The LSM domain protein offers a binder a chemically mixed site. Its exposed strands present backbone groups that can form hydrogen bonds, while their side chains place greasy and aromatic patches right beside acids and bases. A binder has to suit all of these at once, and here that binder is a 126-residue nanobody.

The target sequence: MTYDEVKRFLHKKIIVTDIDGNRIKGIFTNTVSEYDTSSGKEEIELDAGKVFYGIPLDEIKDIIEIK

The starting nanobody: QVQLQESGGGLVAAGGSLRLSCAASGNIADLYQVGWYRQAPGKERELVASIHRSGITAYADSVKGRFTISRDNAKNTVYLAMASLKPEDTAVYYCAAARKSSGRFLTVGEEDYDYWGQGTQVTVSS

Computed backbone of the complex, before any changes:
């Protein structure tokens, strides 16, 4: 996905489905520029409570908002 | 059977940096997830960071922004770059790997990891 496609989910509780079908649940807290990621790609950051996930935008197939 | 060997531990002053390496005997591209755990004396073993084969990363809140996990498939190695080290980071650091995901959701729990290294000591002096 692109930043323009994901930005509406900022600060929402979401489920991300990646291109391999893996699901990641958390609060979309931030975007991280390609210069600040170990992947060298722009990522979204999910707060899952005990951990924070970094998900490259090009690994994201779909996002749904949950309550 | 996968064997994991940690290296790069040692003594470092507070504010210093260290890089841990985890070499695998199998092909790390076949591993679903590789991660670092740590255990300080008298404490439970806790997640530090993990990297999924797709490149998705996870970081514990206590190390976020200071530690970076990365993978080099060509060298069959996962790295943990540690910066801004604090005395509280003193622990034995374990590399762990999972052959398969924990289910419908990507999660990071100690029970999700099938293979464990022997550990490497990191000591951060004040």
């Amino acid at each position: 996905m692109t930043y323009d496609e994901v930005k509406r989910f900022l600060h929402k509780k979401i489920i991300v489905t990646d291109i391999d079908g893996n699901r990641i649940k958390g609060i979309f807290t931030n975007t991280v520029s390609e210069y600040d990621t170990s992947s060298g790609k722009e990522e979204i950051e999910l707060d899952a409570g005990k951990v924070f996930y970094g998900i490259p935008l090009d690994e994201i197939k779909d996002i749904i908002e949950i309550k | 059977q996968v064997q994991l060997q940690e290296s790069g531990g040692g003594l470092v002053a507070a504010g210093g940096s260290l890089r841990l390496s985890c070499a695998a005997s199998g092909n790390i591209a076949d591993l679903y997830q590789v991660g670092w755990y740590r255990q300080a004396p008298g404490k439970e073993r806790e997640l530090v960071a993990s990297i999924h084969r797709s490149g998705i990363t996870a970081y514990a809140d206590s190390v976020k922004g200071r530690f970076t996990i990365s993978r080099d498939n060509a060298k069959n190695t996962v790295y943990l770059a540690m910066a801004s080290l604090k005395p509280e980071d003193t622990a034995v650091y374990y590399c762990a790997a999972a052959r398969k995901s924990s289910g419908r959701f990507l999660t990071v729990g100690e029970e999700d990891y099938d293979y464990w290294g022997q550990g490497t000591q990191v000591t951060v002096s004040s």

Every structure and binding effect described here is computed rather than measured. Numbering runs sequentially along each chain, without an antibody scheme.

At the start, the nanobody's CDR2 residues T57 and Y59 pair their backbones with target G54 and F52, and its CDR3 residue L106 does the same with target R23. Each design is compared with the parent sequence, meaning the best one so far.

What is your call on R104P: keep, cut or indifferent? Keep; predicted binding improves greatly. In CDR3, R104 holds a positive charge close to target R23. Proline removes that charge, and its backbone forms a hydrogen bond with the backbone of R23. Nanobody Y32 and H52 also gain contacts with target N22. Relief of repulsion is a likely cause, perhaps helped by a stiffer loop. This design becomes the parent sequence.

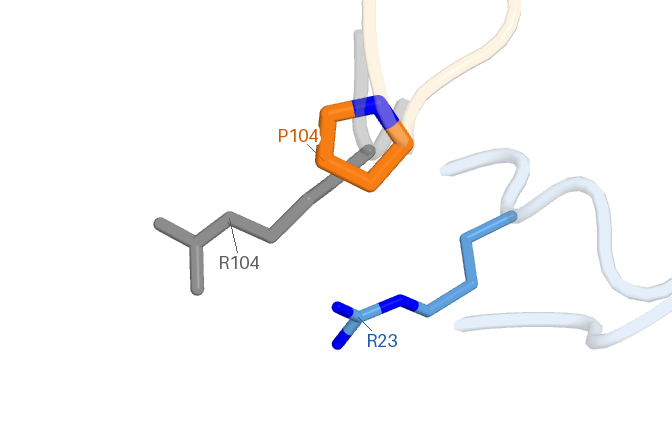
R104P beside target R23, with the old side chain in gray, the new one in orange and the target in blue. Only one of the repeated predictions is pictured each time, with dashes for its possible hydrogen bonds; the text follows the consensus of the predictions, so the two can differ.

With S102R and F105W, would the nanobody hold the target more firmly? Yes, more firmly, by prediction. Neither residue at CDR3 position 102 makes a lasting contact. F105 lies against target I15, R23 and K25, and tryptophan exchanges K25 for I24. Nanobody I56 also reaches target I24, while L106 loses its packing against target Y53. The larger ring plausibly covers the hydrophobic patch better, but the mutations are not tested separately. Both carry forward.

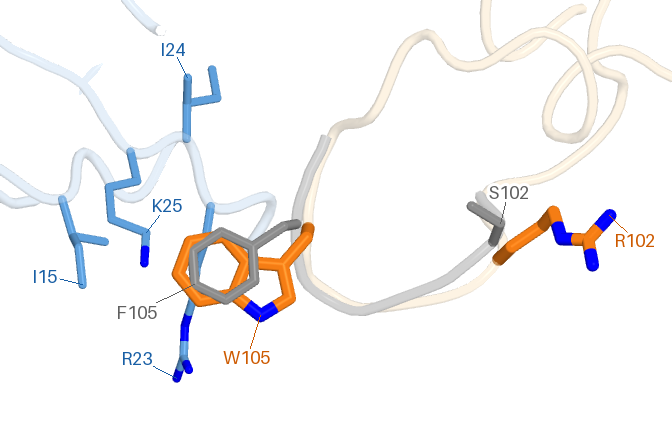
F105W and S102R with target I15, R23, I24 and K25.

Would H52N and V108L make the binder better? Probably not; predicted binding looks unchanged. In CDR2, H52 grazes target D18 and N22, whereas asparagine grazes only D18. In CDR3, the longer leucine rests against target Y53 where valine meets V51, and nanobody S54 gains a hydrogen bond to target D20. Swapping one hydrophobic contact for another seems an even trade, and the parent sequence stays.

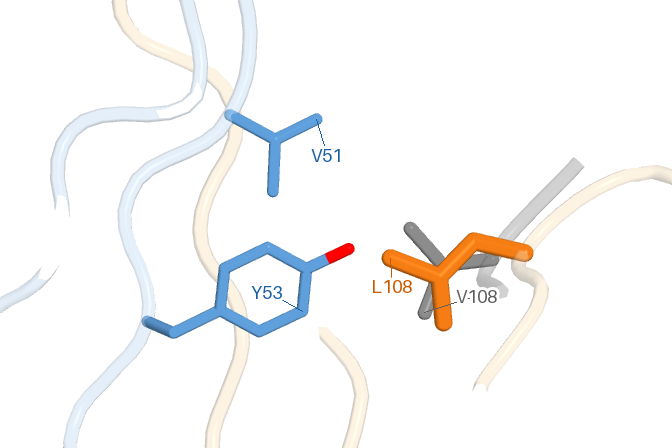
V108L with target V51 and Y53.

How do Y59E and P104F change affinity for the target? They probably lower it sharply. In the parent sequence, Y59 and P104 bond to the backbones of target F52 and R23. The variant cannot be placed reliably on the target, so its contacts are unknown. An acid beside an aromatic patch, or a bulky ring replacing proline, could disturb the pairing. Both mutations are dropped.

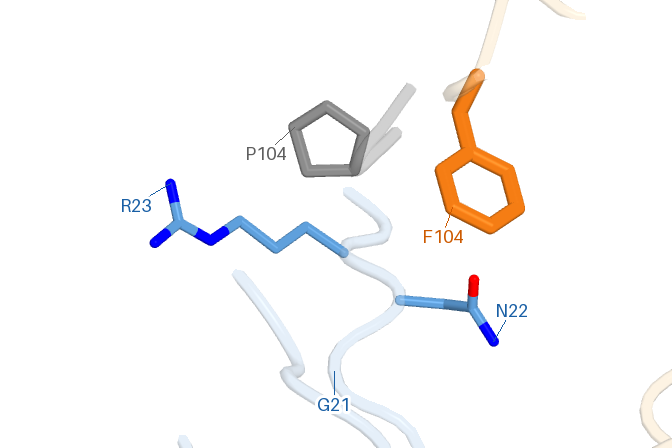
P104F laid onto the parent sequence's pose, with target G21, N22 and R23.

Which better describes the R53N variant: a stronger binder than the parent sequence, or a weaker one? Neither; it is predicted to bind equivalently. Although position 53 sits in CDR2, neither arginine nor asparagine engages the target steadily, which probably explains why losing the charge matters little. R53 remains.

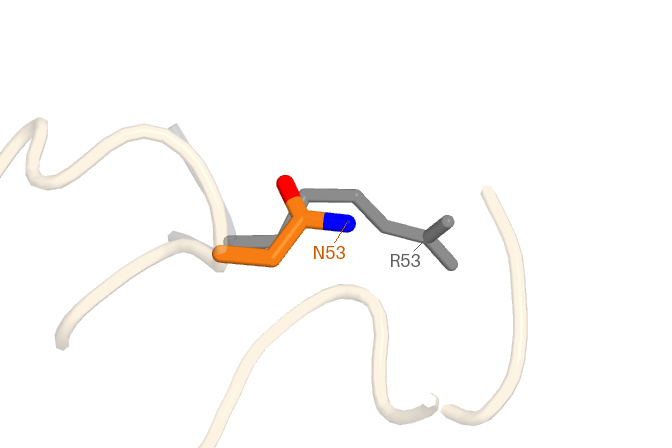
R53N, with no target residue near enough to be drawn.

Keep, cut or indifferent: where do Y32Q and S101D fall? Indifferent; computed binding is flat. In CDR1, Y32 leans against target N22 and hydrogen-bonds to it, and glutamine gives up both interactions. CDR3 position 101 only brushes N22, as either serine or aspartate. The tyrosine's hydrogen bond thus appears dispensable, perhaps because water serves the target's amide just as well. Neither mutation is kept.

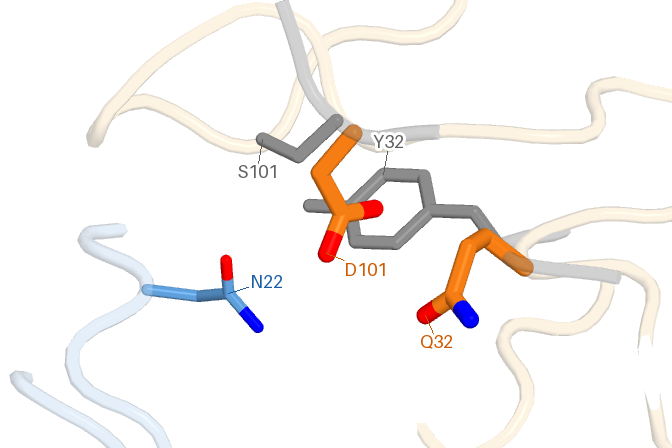
Y32Q and S101D with target N22.

Would Y32L with Y59D give a firmer hold on the target? No, the predicted hold is far weaker. No trustworthy pose emerges to show what becomes of the contacts of Y32 with target N22, or of Y59 with target F52. Position 32 has just tolerated losing its ring, and both designs with an acid at 59 fare badly, so suspicion falls on Y59D, though it is not isolated. The parent sequence stands.

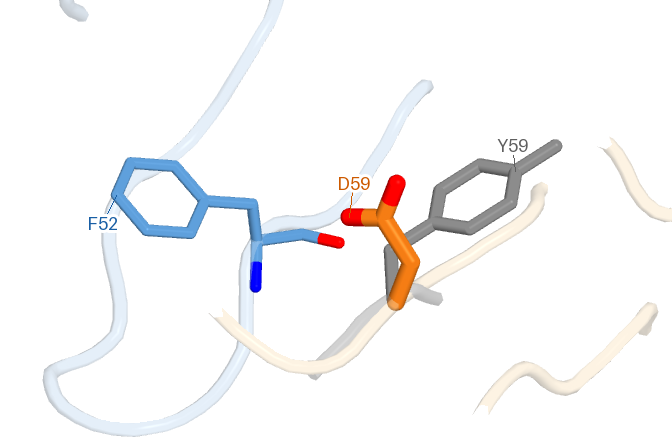
Y59D laid onto the parent sequence's pose, with target F52.

Would R99A improve the binder? Probably not; modelled binding looks the same. This CDR3 arginine has no persistent partner on the target, and neither does alanine. The long, charged side chain seems to add little to the interface, and the mutation is not carried forward.

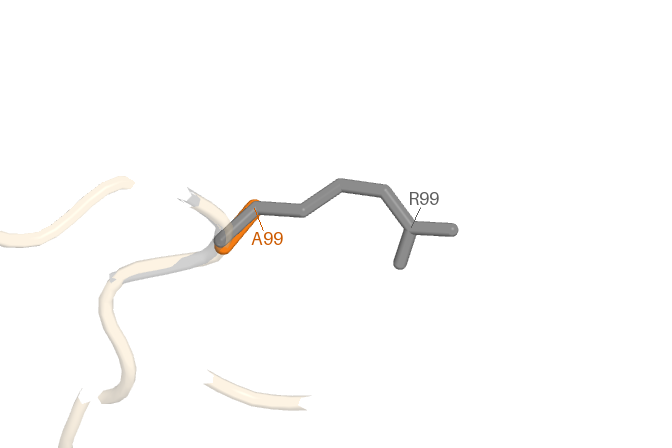
R99A, with no target residue within drawing range.

What do Y32F and H52F do to affinity? They probably raise it. Without its hydroxyl, nanobody residue 32 loses the hydrogen bond to target N22 and only skims that residue. Nanobody residue 52 moves from light contact with target D18 and N22 to light contact with Y53, and L106 now settles against target N22. These faint contacts do not readily explain the gain, though less polar rings may be easier to bury. Both mutations enter the parent sequence.

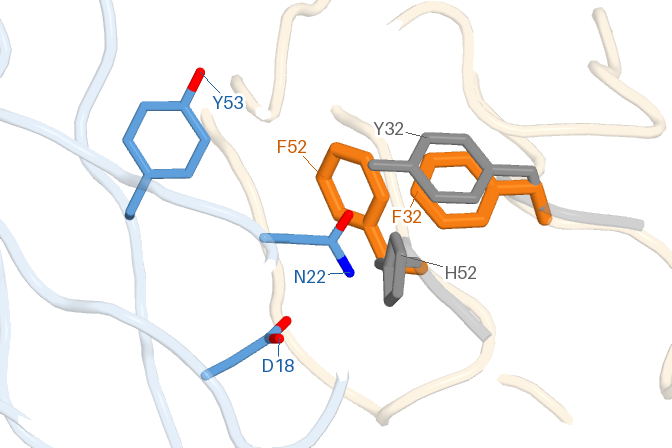
Y32F and H52F with target D18, N22 and Y53.

Is the variant with I56P and T57F a stronger binder or a weaker one? A much weaker one, by prediction. Locally, little seems lost: proline still meets target I24 and I55, and F57 keeps the backbone bond to target G54 while adding packing against E43 and G54. Elsewhere, nanobody F32, F52 and S54 gain contacts, but S54 leaves target E59 and framework I69 loses its bond to target S38. Proline or the bulky ring may strain the CDR2 strand, though the contacts do not settle this. Both are discarded.

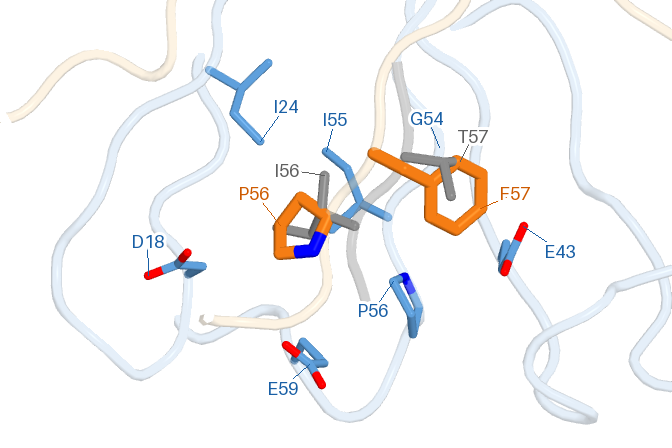
I56P and T57F with target residues including I24, E43, G54 and I55.

How would you call T57L with P104Y: keep, cut or indifferent? Cut; predicted binding worsens greatly. The backbone bonds to target G54 and R23 survive, and the tyrosine even lies against R23. However, nanobody S54 loses its packing with target E59, K64 its packing with target E45, and I69 its bond to target S38. Extra bulk at either position may shift the nanobody away from these outlying contacts.

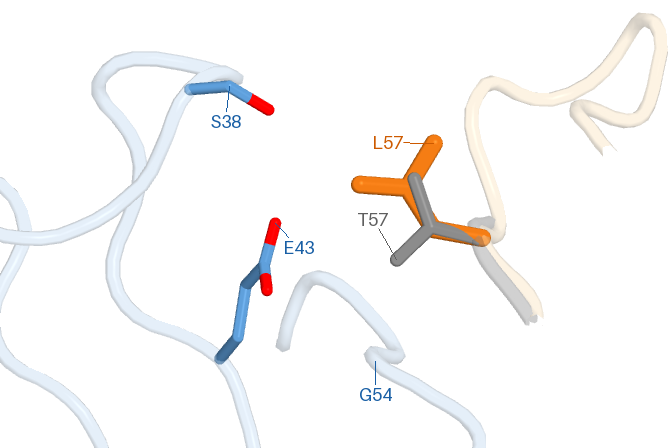
T57L with target S38, E43 and G54.

Given F32A and V108T, would the nanobody grip more firmly? No, less firmly, as modelled. Alanine loses the light contact with target N22. Threonine resembles valine in shape but is more polar, and it merely grazes target V51 and Y53 where valine sits against V51. Nanobody S54 also parts from target E59. Lost hydrophobic surface at either position could be responsible, and the parent sequence is retained.

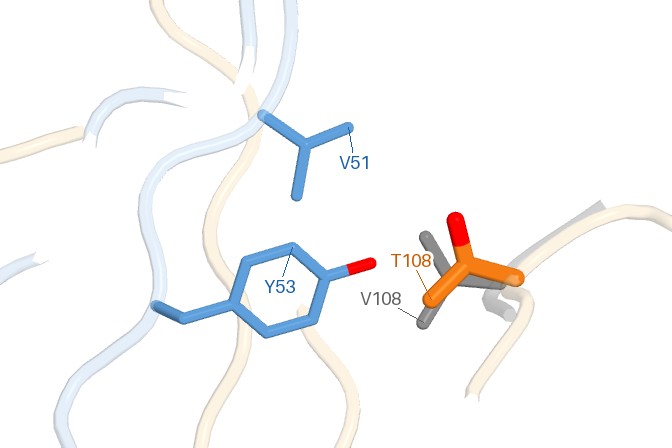
V108T with target V51 and Y53.

Would G103S and P104D make a better binder? Probably not; expected binding is about the same. CDR3 residue 103 brushes target N22 either way, and aspartate preserves the backbone bond to target R23 without forming a salt bridge. Proline therefore seems inessential for that bond, and an opposite charge brings no evident reward. Neither mutation is adopted.

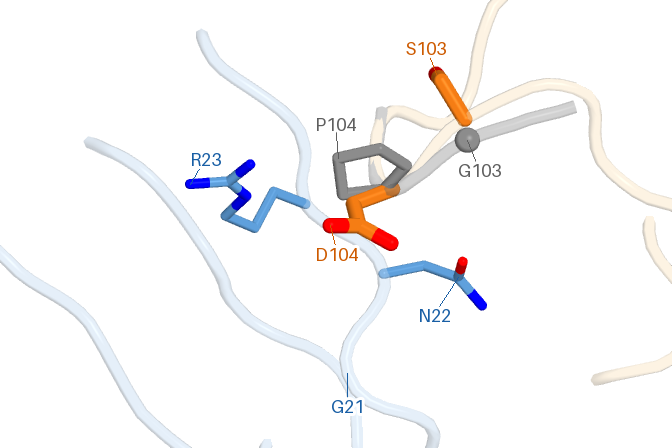
P104D and G103S with target G21, N22 and R23.

How does affinity respond to Y59I and G103R? It probably stays unchanged. Isoleucine maintains the backbone bond to target F52 and also nestles against that residue. R103 skims target D20, G21 and N22, while nanobody S101 gains a hydrogen bond to N22. Position 59 apparently accepts a hydrophobic side chain without a ring, but the parent sequence stays as it is.

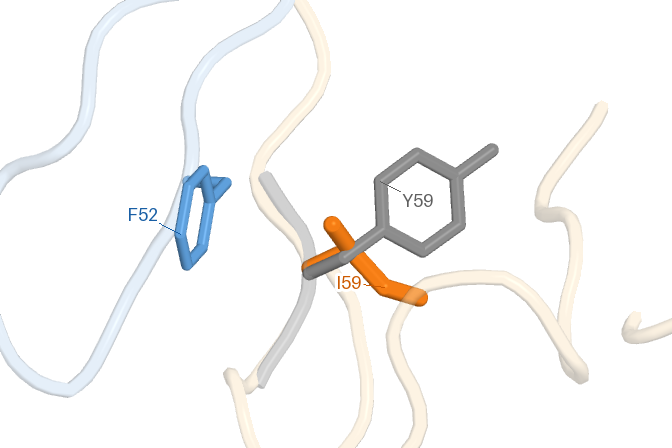
Y59I with target F52.

Stronger or weaker: which describes the nanobody with F52N and P104D? Weaker, according to the prediction. Asparagine loses the light contact with target Y53, while D104 keeps the backbone bond to target R23. Nanobody L106 gains packing against target Y53 but loses its hydrogen bond to it, along with its contact with N22. Since P104D is tolerated alongside G103S, the missing ring at 52 is the likelier cause. Both are set aside.

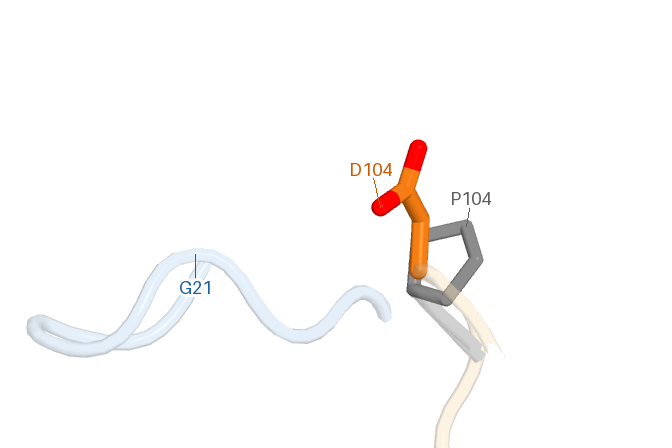
P104D with target G21.

What is the verdict on F52I with P104R: keep, cut or indifferent? Cut; computed binding worsens. Isoleucine also loses contact with target Y53, and nanobody L106 rearranges just as in the previous design, suggesting that the ring at 52 helps to position CDR3. R104 retains the backbone bond but returns a positive charge to the vicinity of target R23. Either change could contribute.

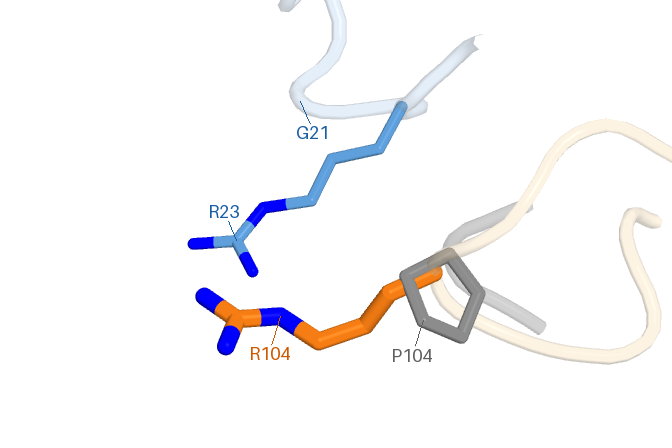
P104R with target G21 and R23.

Would L106D hold the target more firmly? No, the prediction is for a far looser hold. Leucine fits against target N22 and I24, and its backbone bonds to R23 and Y53. Aspartate sustains none of this, and neighbouring W105 loses target I24 too. New packing by nanobody F32, F52 and P104 does not compensate. A charged group is probably too costly to bury here, so the backbone pairing goes with it. L106 stays.

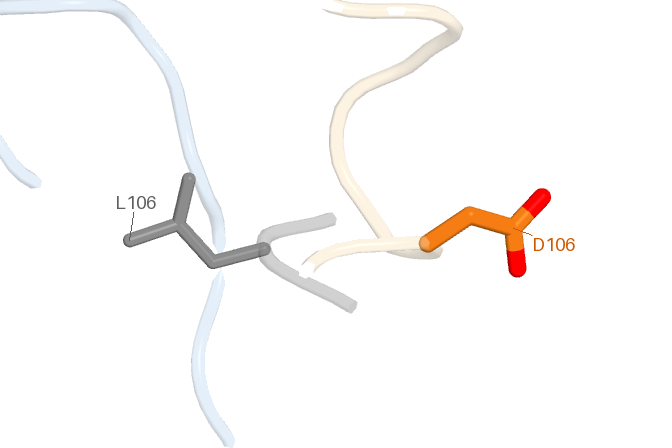
L106D with the earlier binder laid onto the new pose, and no target residue close enough to draw.

Would F32V and T107I make the binder better? Probably not; predicted binding looks worse. F32 lightly touches target N22, and T107 in CDR3 does the same with target Y53, but neither replacement keeps a steady contact. Nanobody S54 also loses target E59. Such small losses explain the result only partly, and loop shape may matter. Neither mutation is kept.

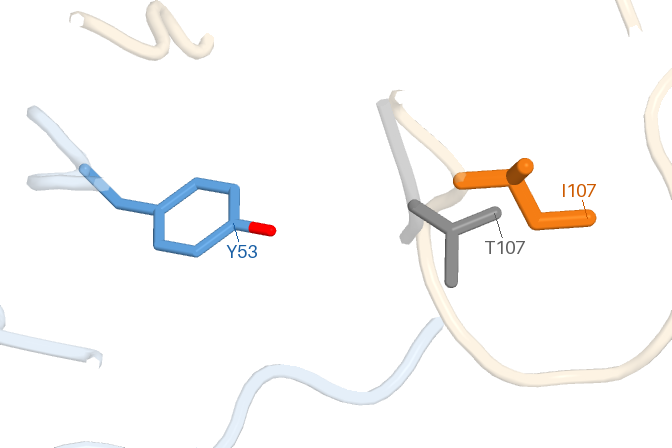
T107I with target Y53.

The best design overall carries Y32F, H52F, S102R, R104P and F105W, and is predicted to bind far better than the starting nanobody.

Its sequence: QVQLQESGGGLVAAGGSLRLSCAASGNIADLFQVGWYRQAPGKERELVASIFRSGITAYADSVKGRFTISRDNAKNTVYLAMASLKPEDTAVYYCAAARKSRGPWLTVGEEDYDYWGQGTQVTVSS

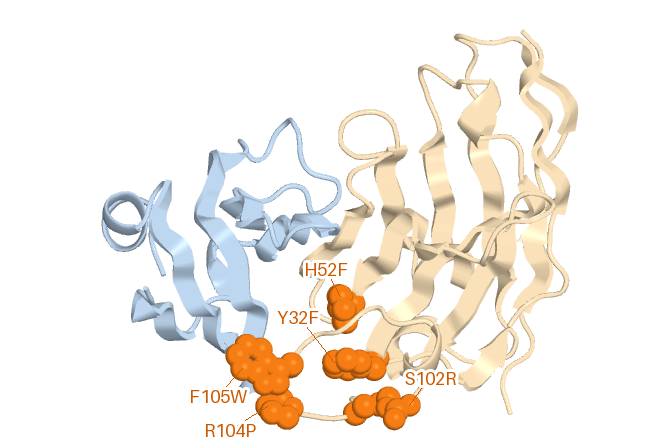
The final complex, with the target in pale blue, the nanobody in pale orange and the side chains that differ from the start as orange spheres.

The predictions favor a binder that pairs with this target's strands along two stretches: nanobody 57 and 59 with target G54 and F52, and nanobody 104 and 106 with target R23. Hydrophobic side chains surround those bonds, with leucine at 106, tryptophan at 105 and isoleucine at 56 gathered around target I24, and valine at 108 against target V51. The framework adds support, including a salt bridge from K64 to target E45.

They also favor proline at 104, with aspartate tolerated, tyrosine or isoleucine at 59, and phenylalanine at 32 and 52, while positions 53 and 99 look permissive. The clearest things to avoid are an acid at 106 and a positive charge at 104. Acids at 59, aromatic rings at 104, proline at 56 and larger residues at 57 also look risky, although each appears only alongside another mutation.